# A nanobody at the helical surface of NADH dehydrogenase subunit E

The starting design is a nanobody that rests its three CDR loops and part of its framework against a mostly helical patch of NADH dehydrogenase subunit E from Alphaproteobacteria. All structures and binding outcomes here are computed predictions, with no experiment behind them.

Target: MRVILSFVLSLGLGASGGVASASAGSLAQEADINQGLFYMAVADEIRKRCGDISPRVFTALAYMRALKDEAQSRGYTEDEIEAYISDKDEKRKIRGRSDDYIRSQGAMPNDEPSLCDLGRAEIAKQSPIGKFLKAK

Starting nanobody: QVQLVESGGGLVQPGGSLRLSCAASGFSNSPDFQTWVRQAPGKGPEWIAVIDPDGRQYRTDSTKGRFTISRDNAKNTLYLQMTSLKPEDTALYYCAKTAGPLFPLQYRGPGTQVTVSS

Predicted structure:
Amino acid sequence: MRVILSFVLSLGLGASGGVASASAGSLAQEADINQGLFYMAVADEIRKRCGDISPRVFTALAYMRALKDEAQSRGYTEDEIEAYISDKDEKRKIRGRSDDYIRSQGAMPNDEPSLCDLGRAEIAKQSPIGKFLKAK
Amino acid sequence: QVQLVESGGGLVQPGGSLRLSCAASGFSNSPDFQTWVRQAPGKGPEWIAVIDPDGRQYRTDSTKGRFTISRDNAKNTLYLQMTSLKPEDTALYYCAKTAGPLFPLQYRGPGTQVTVSS
């Protein structure tokens, strides 16, 4: 390894090194977008199981539209966004994160009484999850 | 592949009624949300009615109960029954489909114009 080549490569890396974002980002790395998907997934699980809680469906649809618009503003195409959201591995990760959150709150996935209690708690504290829900 | 085509719009007087239809090809009873959306000139889109995968119906408060969503799975057709129409209901009405809250809206039709005027 010649010192001159190493020096030239260091300058080249500084000017054209690709470390500065030569690669497009991925939706999996967009923490705030995935956080929004996570909130919706928890709210969806609660409304599916708890008959005493109604979803705020129009709020949820507008929120998903806003997440999609944000992804598009970052350069993701409609096809990339759809492929990501439909991907079985990514859905499994979001569902796993949703189940972990439910358990961390003292509830059980797929258990109506504890999910109803969780839903009421999220509504009462006006959390990012609770904003998609209302008590009947 | 799902294709959606709306019909039943037109010019109607205040207080009138219309029934909009949305014919779907490739439609299935898989867990999908089916929606009616309207867009007035110079305004953003407004979701006005939704049927969830379990068949539950939701309506926006802005229409004050005057609009009812329904579907006929045998005909692969979504309906919007509109009554007591007002000038502020003038808009392009289109149906749309989404797989659920984790999926973006995948399909929408070109829409049908509703104009409420004397």

Numbering runs sequentially along each chain, without an antibody scheme. The binder's Phe33, Asp52 and Asp54 gather around target Arg47, while its Trp47, Val50, Tyr58 and Thr60 cover a hydrophobic patch around target Phe58. CDR3 reaches across to target Ala41, Asp44 and Ile85. Each step mutates the parent sequence, meaning the best design so far.

## CDR3 and the CDR2 face

Step 1 makes Leu102→Phe in CDR3, where the leucine touches target Ala41. Once it is introduced, the binder is predicted to be about as tight as before, and the parent stays. The ring settles on target Asp44, but the pose shifts and binder Pro101 loses that same residue, perhaps an even trade.

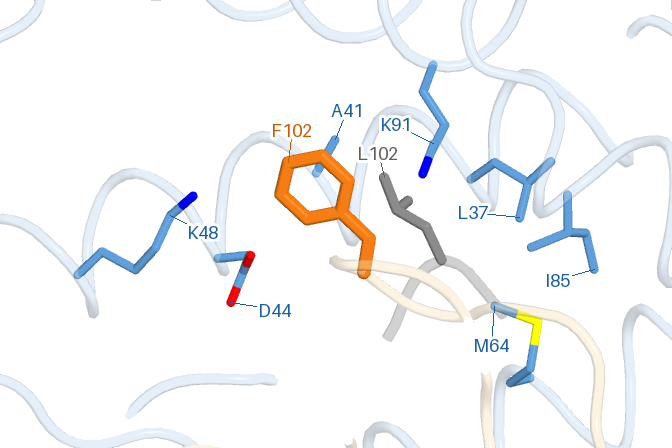
Leu102→Phe, with the old side chain gray, the new one orange and target residues, including Ala41 and Asp44, blue. Throughout, dashed lines are the polar contacts of just the one model drawn; the discussion ignores those that don't recur across predictions.

Step 2, Tyr58→Arg, replaces a CDR2 ring lying across target Pro55, Val57 and Phe58. In this binder, the mutation impairs predicted binding and is dropped. No reliable pose emerges, though a flexible, charged side chain is plausibly a poor cover for three nonpolar residues.

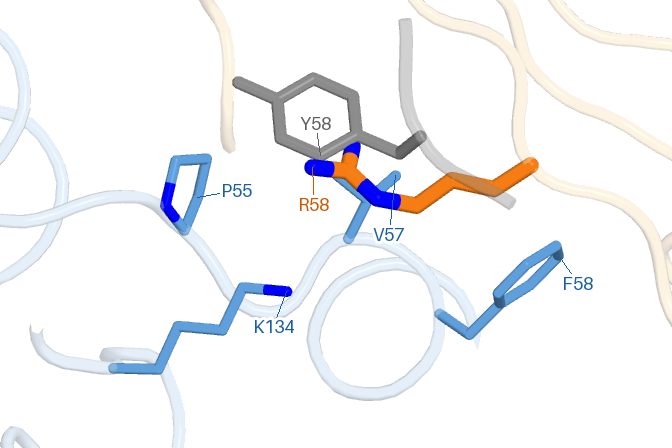
Tyr58→Arg beside target Pro55, Val57 and Phe58.

Step 3 tries Leu102→Asp, again at the contact with target Ala41. The model suggests that this hinders recognition, so leucine stays. The variant cannot be placed with confidence; an acid may be unwelcome among hydrophobic residues and so near target Asp44.

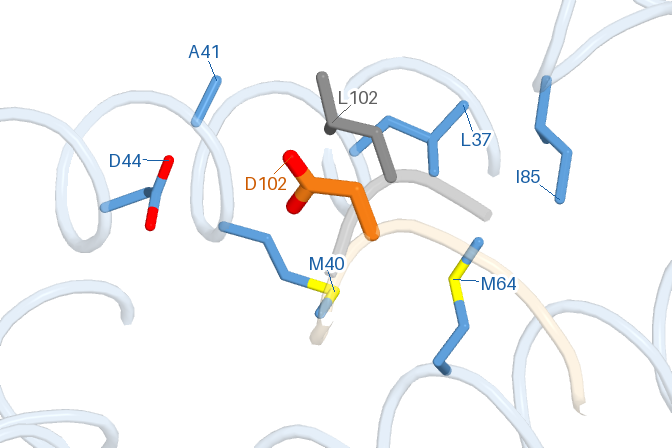
Leu102→Asp near target Met40, Ala41 and Asp44.

Step 4, Asp52→Trp, changes a CDR2 residue that forms a salt bridge with target Arg47. What it produces is weaker predicted binding, and it is discarded. The pose is uncertain, but the lost charge pair or the added bulk could be responsible.

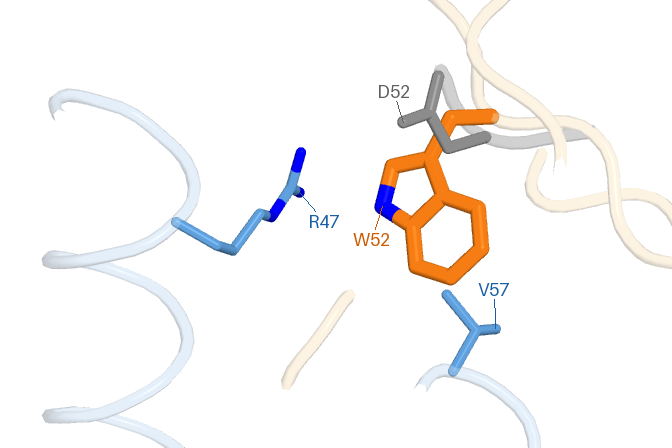
Asp52→Trp laid onto the parent's pose, with target Arg47 and Val57.

Step 5 makes Phe103→Arg + Pro104→Leu in CDR3. The phenylalanine rests on target Ile85, Ser86 and Lys91, the proline on target Lys68 and Ile85. Against the parent sequence, the computed result is roughly a tie, and neither mutation is kept. In a shifted pose, Arg103 only grazes target Met64, while Leu104 adds Met64 to the proline's partners, possibly offsetting the lost ring.

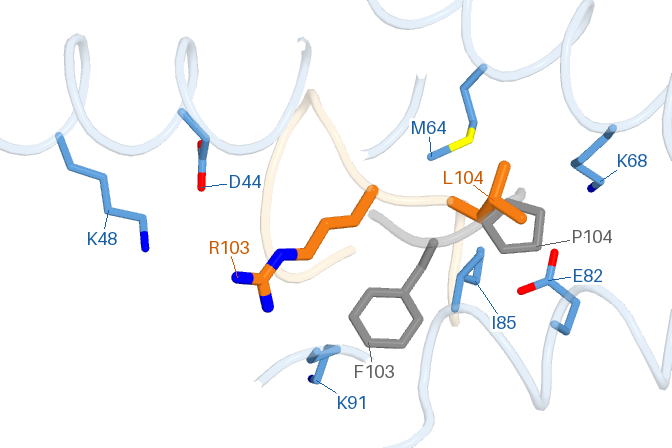
Phe103→Arg + Pro104→Leu among target Met64, Lys68, Ile85 and Lys91.

Step 6 is Val50→Glu, at a CDR2 position sitting against target Val57 and Phe58. Under this variant, interaction is expected to be disfavoured, so valine remains. There is no dependable structure, but burying a charge against nonpolar side chains is usually costly.

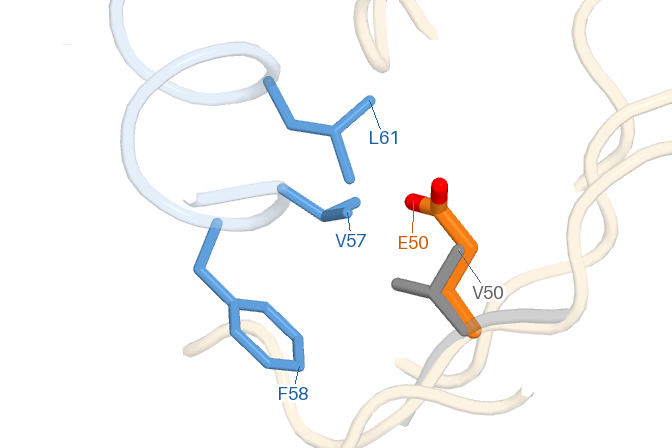
Val50→Glu laid onto the parent's pose, with target Val57, Phe58 and Leu61.

## Around target Asp44 and Arg47

Step 7 combines Pro101→Leu + Leu102→Phe, whose original residues touch target Asp44 and Ala41, respectively. Once both are in, the nanobody becomes a tighter predicted binder and the new parent sequence. The pose shifts: Phe102 meets target Met40, Asp44 and Ala60, while Leu101 finds no stable partner. Elsewhere, binder Arg56 reaches target Lys136 and binder Trp47 leaves target Phe58. Since Phe102 alone is neutral in step 1, the change at 101 matters, alone or in concert. Removing proline may free the backbone to seat the ring.

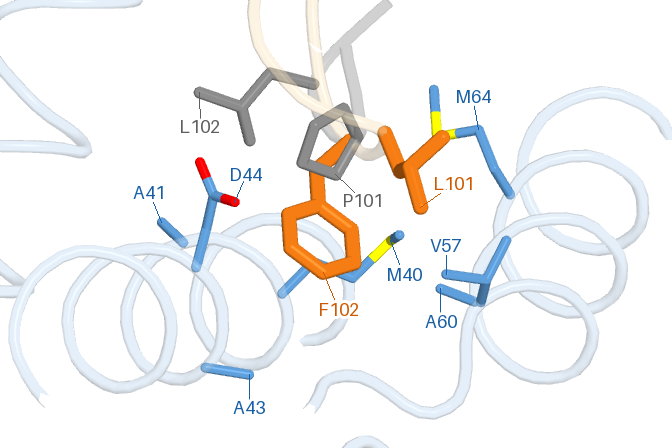
Pro101→Leu + Leu102→Phe with target Met40, Ala41, Asp44 and Ala60.

Step 8, Phe33→Tyr + Tyr58→Arg, alters the CDR1 ring on target Arg47 and the CDR2 ring on target Val57 and Phe58. Introduced together, they severely impair modelled binding and are dropped. No trustworthy pose results. Arg58 is a suspect after step 2, but the part played by Tyr33 cannot be separated.

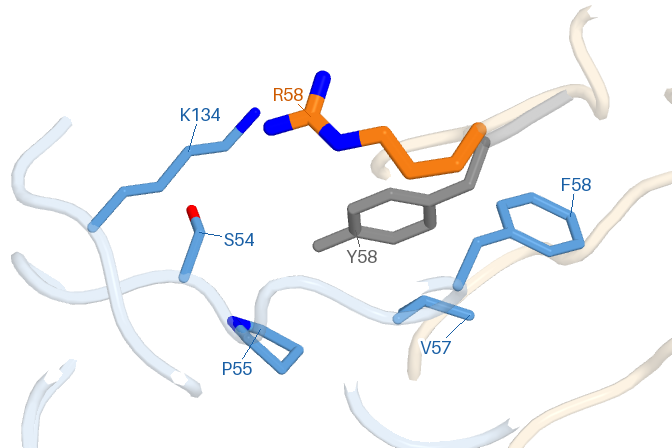
Tyr58→Arg laid onto the parent's pose, near target Pro55, Val57 and Phe58.

Step 9 makes Ala99→Glu in CDR3, where alanine just brushes target Arg47. The model suggests that this greatly enhances recognition, and it is carried forward. Glu99 itself holds no consistent contact, so direct pairing does not explain the gain. However, binder Leu101 picks up target Ala43, and Phe102 adds target Leu37 and Ile85, hinting at a better-seated loop.

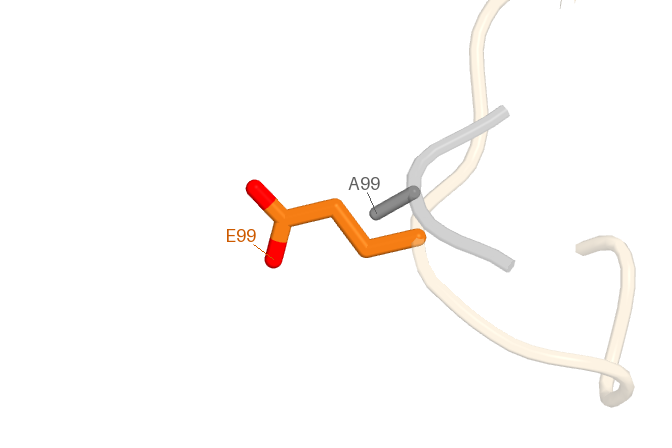
Ala99→Glu, with no target residue close enough to be drawn.

## CDR3 along the helices, and the neighbouring loops

Step 10 is Asp54→Tyr + Leu105→Phe. In CDR2, Asp54 now pairs with target Lys136; in CDR3, Leu105 makes a backbone hydrogen bond to target Glu82. What the pair produces is much weaker predicted binding, and the parent stands. Neither new ring engages the target steadily, and binder Phe33, Leu101 and Phe102 lose target Pro55, Ala43 and Met64, respectively. The disturbance seems to spread beyond the mutated sites.

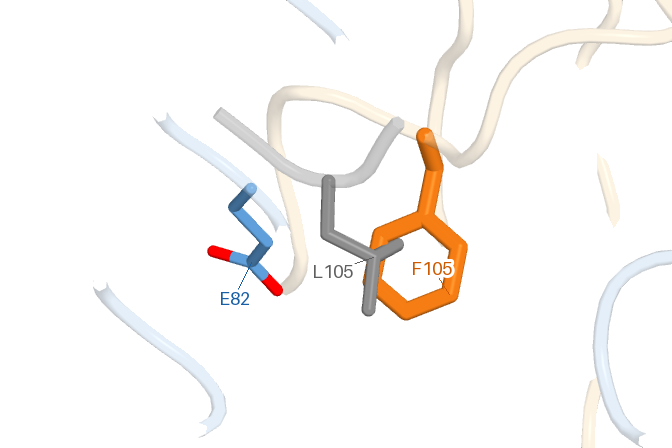
Leu105→Phe beside target Glu82.

Step 11 tries Phe103→Arg alone, with the ring now lying on target Val57 and Leu61. In the computed comparison, the parent sequence has a large advantage and is retained. Arg103 moves to target Ile85, near the positive charge of target Lys91, and its loop neighbours lose target Ala43 and Leu37. Repulsion and lost packing are likely causes. The tie in step 5 involves another pose and a second mutation, which may account for the difference.

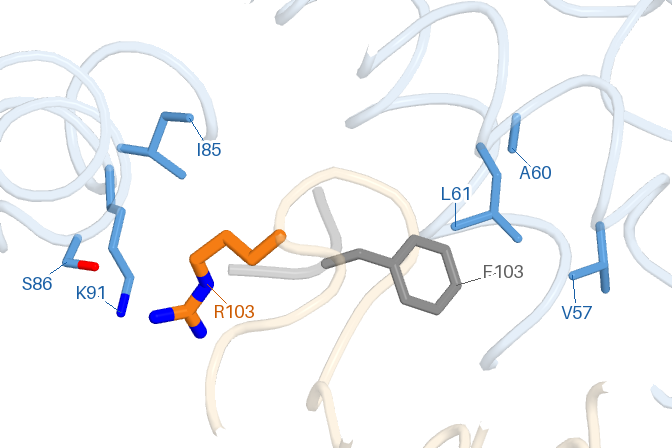
Phe103→Arg with target Val57, Leu61, Ile85 and Lys91.

Step 12, Gln106→Pro, replaces a CDR3 residue that touches and hydrogen-bonds to target Ser86. Under this variant, interaction is predicted to be strongly disfavoured, so glutamine stays. Pro106 scarcely reaches the target, Leu105 loses its backbone bond to target Glu82, and Phe102 leaves target Ile85. Proline cannot donate a hydrogen bond and probably distorts this stretch.

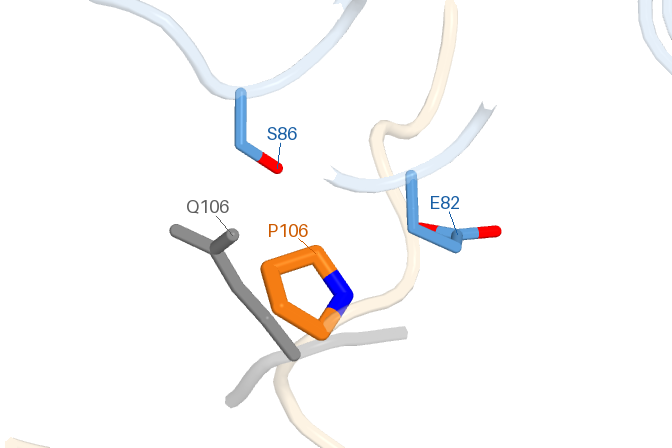
Gln106→Pro next to target Glu82 and Ser86.

Step 13 makes Phe33→Met + Leu101→Val. Phe33 lies against target Arg47 and Pro55, and Leu101 against target Ala43, Asp44, Pro55 and Ala60. With both introduced, the nanobody becomes a far weaker binder in the model, and neither is kept. The pose is unresolved. Both replacements are hydrophobic, so shape or reach probably matters at one or both sites.

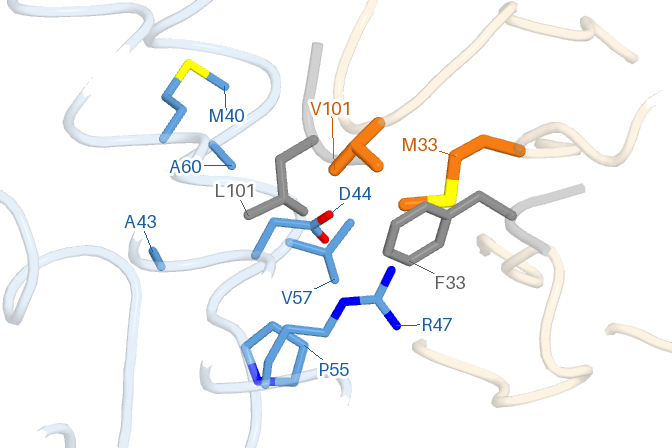
Phe33→Met + Leu101→Val among target Ala43, Asp44, Arg47, Pro55 and Ala60.

Step 14, Pro104→Ser + Leu105→Phe, changes the proline on target Ile85 and the leucine bonded to target Glu82. In this binder, the pair impairs predicted binding and is set aside. Ser104 hydrogen-bonds to target Glu82 and Ser86, and Phe105 keeps the backbone bond, but Phe102 trades target Ile85 for Ala41. The new polar bonds may not repay that shift in packing.

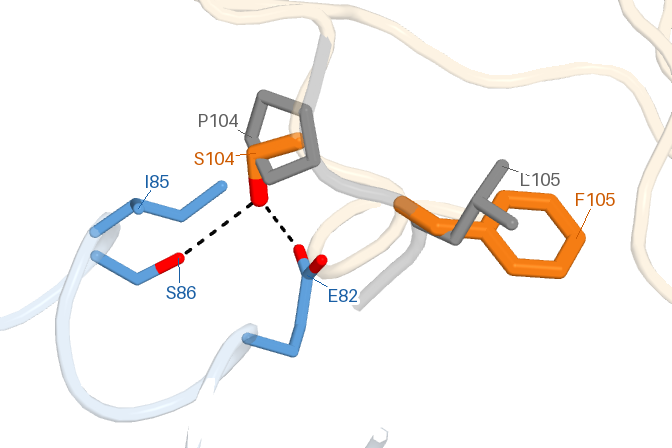
Pro104→Ser + Leu105→Phe with target Glu82, Ile85 and Ser86.

## The charged rim

Step 15 is Pro31→Asn + Asp54→Tyr. Pro31, in CDR1, has no lasting contact, and Asp54 holds its salt bridge to target Lys136. The model suggests that the pair enhances recognition, and both join the parent sequence. Asn31 makes a backbone hydrogen bond to target Arg47 and leans on Lys48, while Tyr54 only skims the surface. The contacts point toward Asn31, although neither mutation is tested alone. Tyr54, also present in step 10, is evidently tolerable in this company.

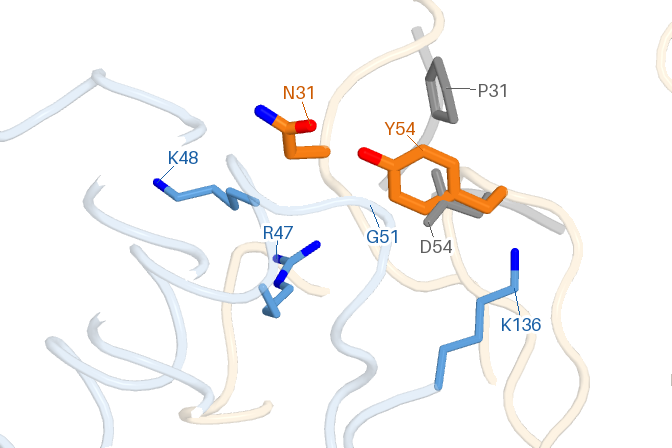
Pro31→Asn + Asp54→Tyr near target Arg47, Lys48, Gly51 and Lys136.

Step 16 makes Gly100→Asp + Pro104→Ser in CDR3. The glycine lightly touches target Asp44 and Arg47, and the proline rests on target Ile85. What this produces is tighter predicted binding, and both are kept. Asp100 forms a salt bridge with target Lys91, while Ser104 hydrogen-bonds to target Glu82 and retains Ile85. Binder Glu99 gains a backbone bond to target Arg47, and Gln106 swaps its bond to target Ser86 for a backbone bond to Glu82. This polar network probably helps, though the credit cannot be divided. Ser104 also appears in step 14, which casts suspicion on Phe105 there.

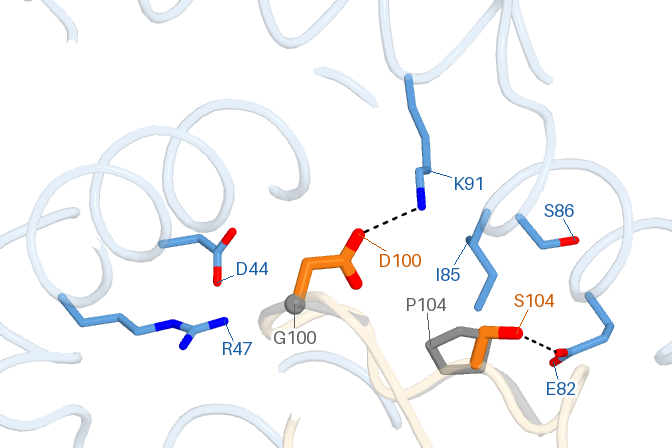
Gly100→Asp + Pro104→Ser with target Asp44, Arg47, Glu82, Ile85 and Lys91.

## The whole interface

The best design carries Pro31→Asn + Asp54→Tyr + Ala99→Glu + Gly100→Asp + Pro101→Leu + Leu102→Phe + Pro104→Ser. Its modelled interface is confident, and its predicted binding is far better than at the start.

Final nanobody: QVQLVESGGGLVQPGGSLRLSCAASGFSNSNDFQTWVRQAPGKGPEWIAVIDPYGRQYRTDSTKGRFTISRDNAKNTLYLQMTSLKPEDTALYYCAKTEDLFFSLQYRGPGTQVTVSS

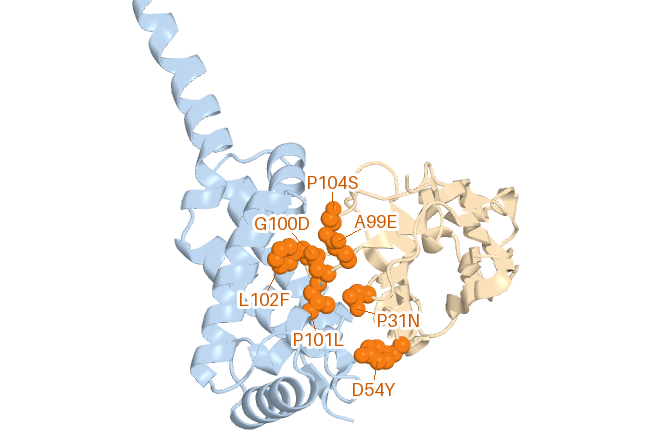
The final complex, with the target pale blue, the binder pale orange and side chains that differ from the start as orange spheres.

The predictions favour a hydrophobic centre in CDR3: leucine at 101 against target Ala43, Pro55 and Ala60, phenylalanine at 102 among target Leu37, Met40, Met64, Ile85 and Ile94, and another at 103 on target Val57 and Leu61. Alongside, they favour keeping binder Val50 and Tyr58 on the patch around target Val57, and binder Phe33 and Asp52, which begin as partners of target Arg47.

Around that centre, the preference is polar. Acids at binder positions 99 and 100 pair with target Lys91, Asn31 meets target Arg47 and Lys48, and the binder's Ser104, Leu105 and Gln106 hydrogen-bond to target Glu82, largely through backbone.

The predictions argue against charges at the binder's nonpolar contacts (50, 58, 102 and, in the later pose, 103), tryptophan at 52 and proline at 106. Phenylalanine at 105 is also best avoided, though that evidence comes only from paired mutations.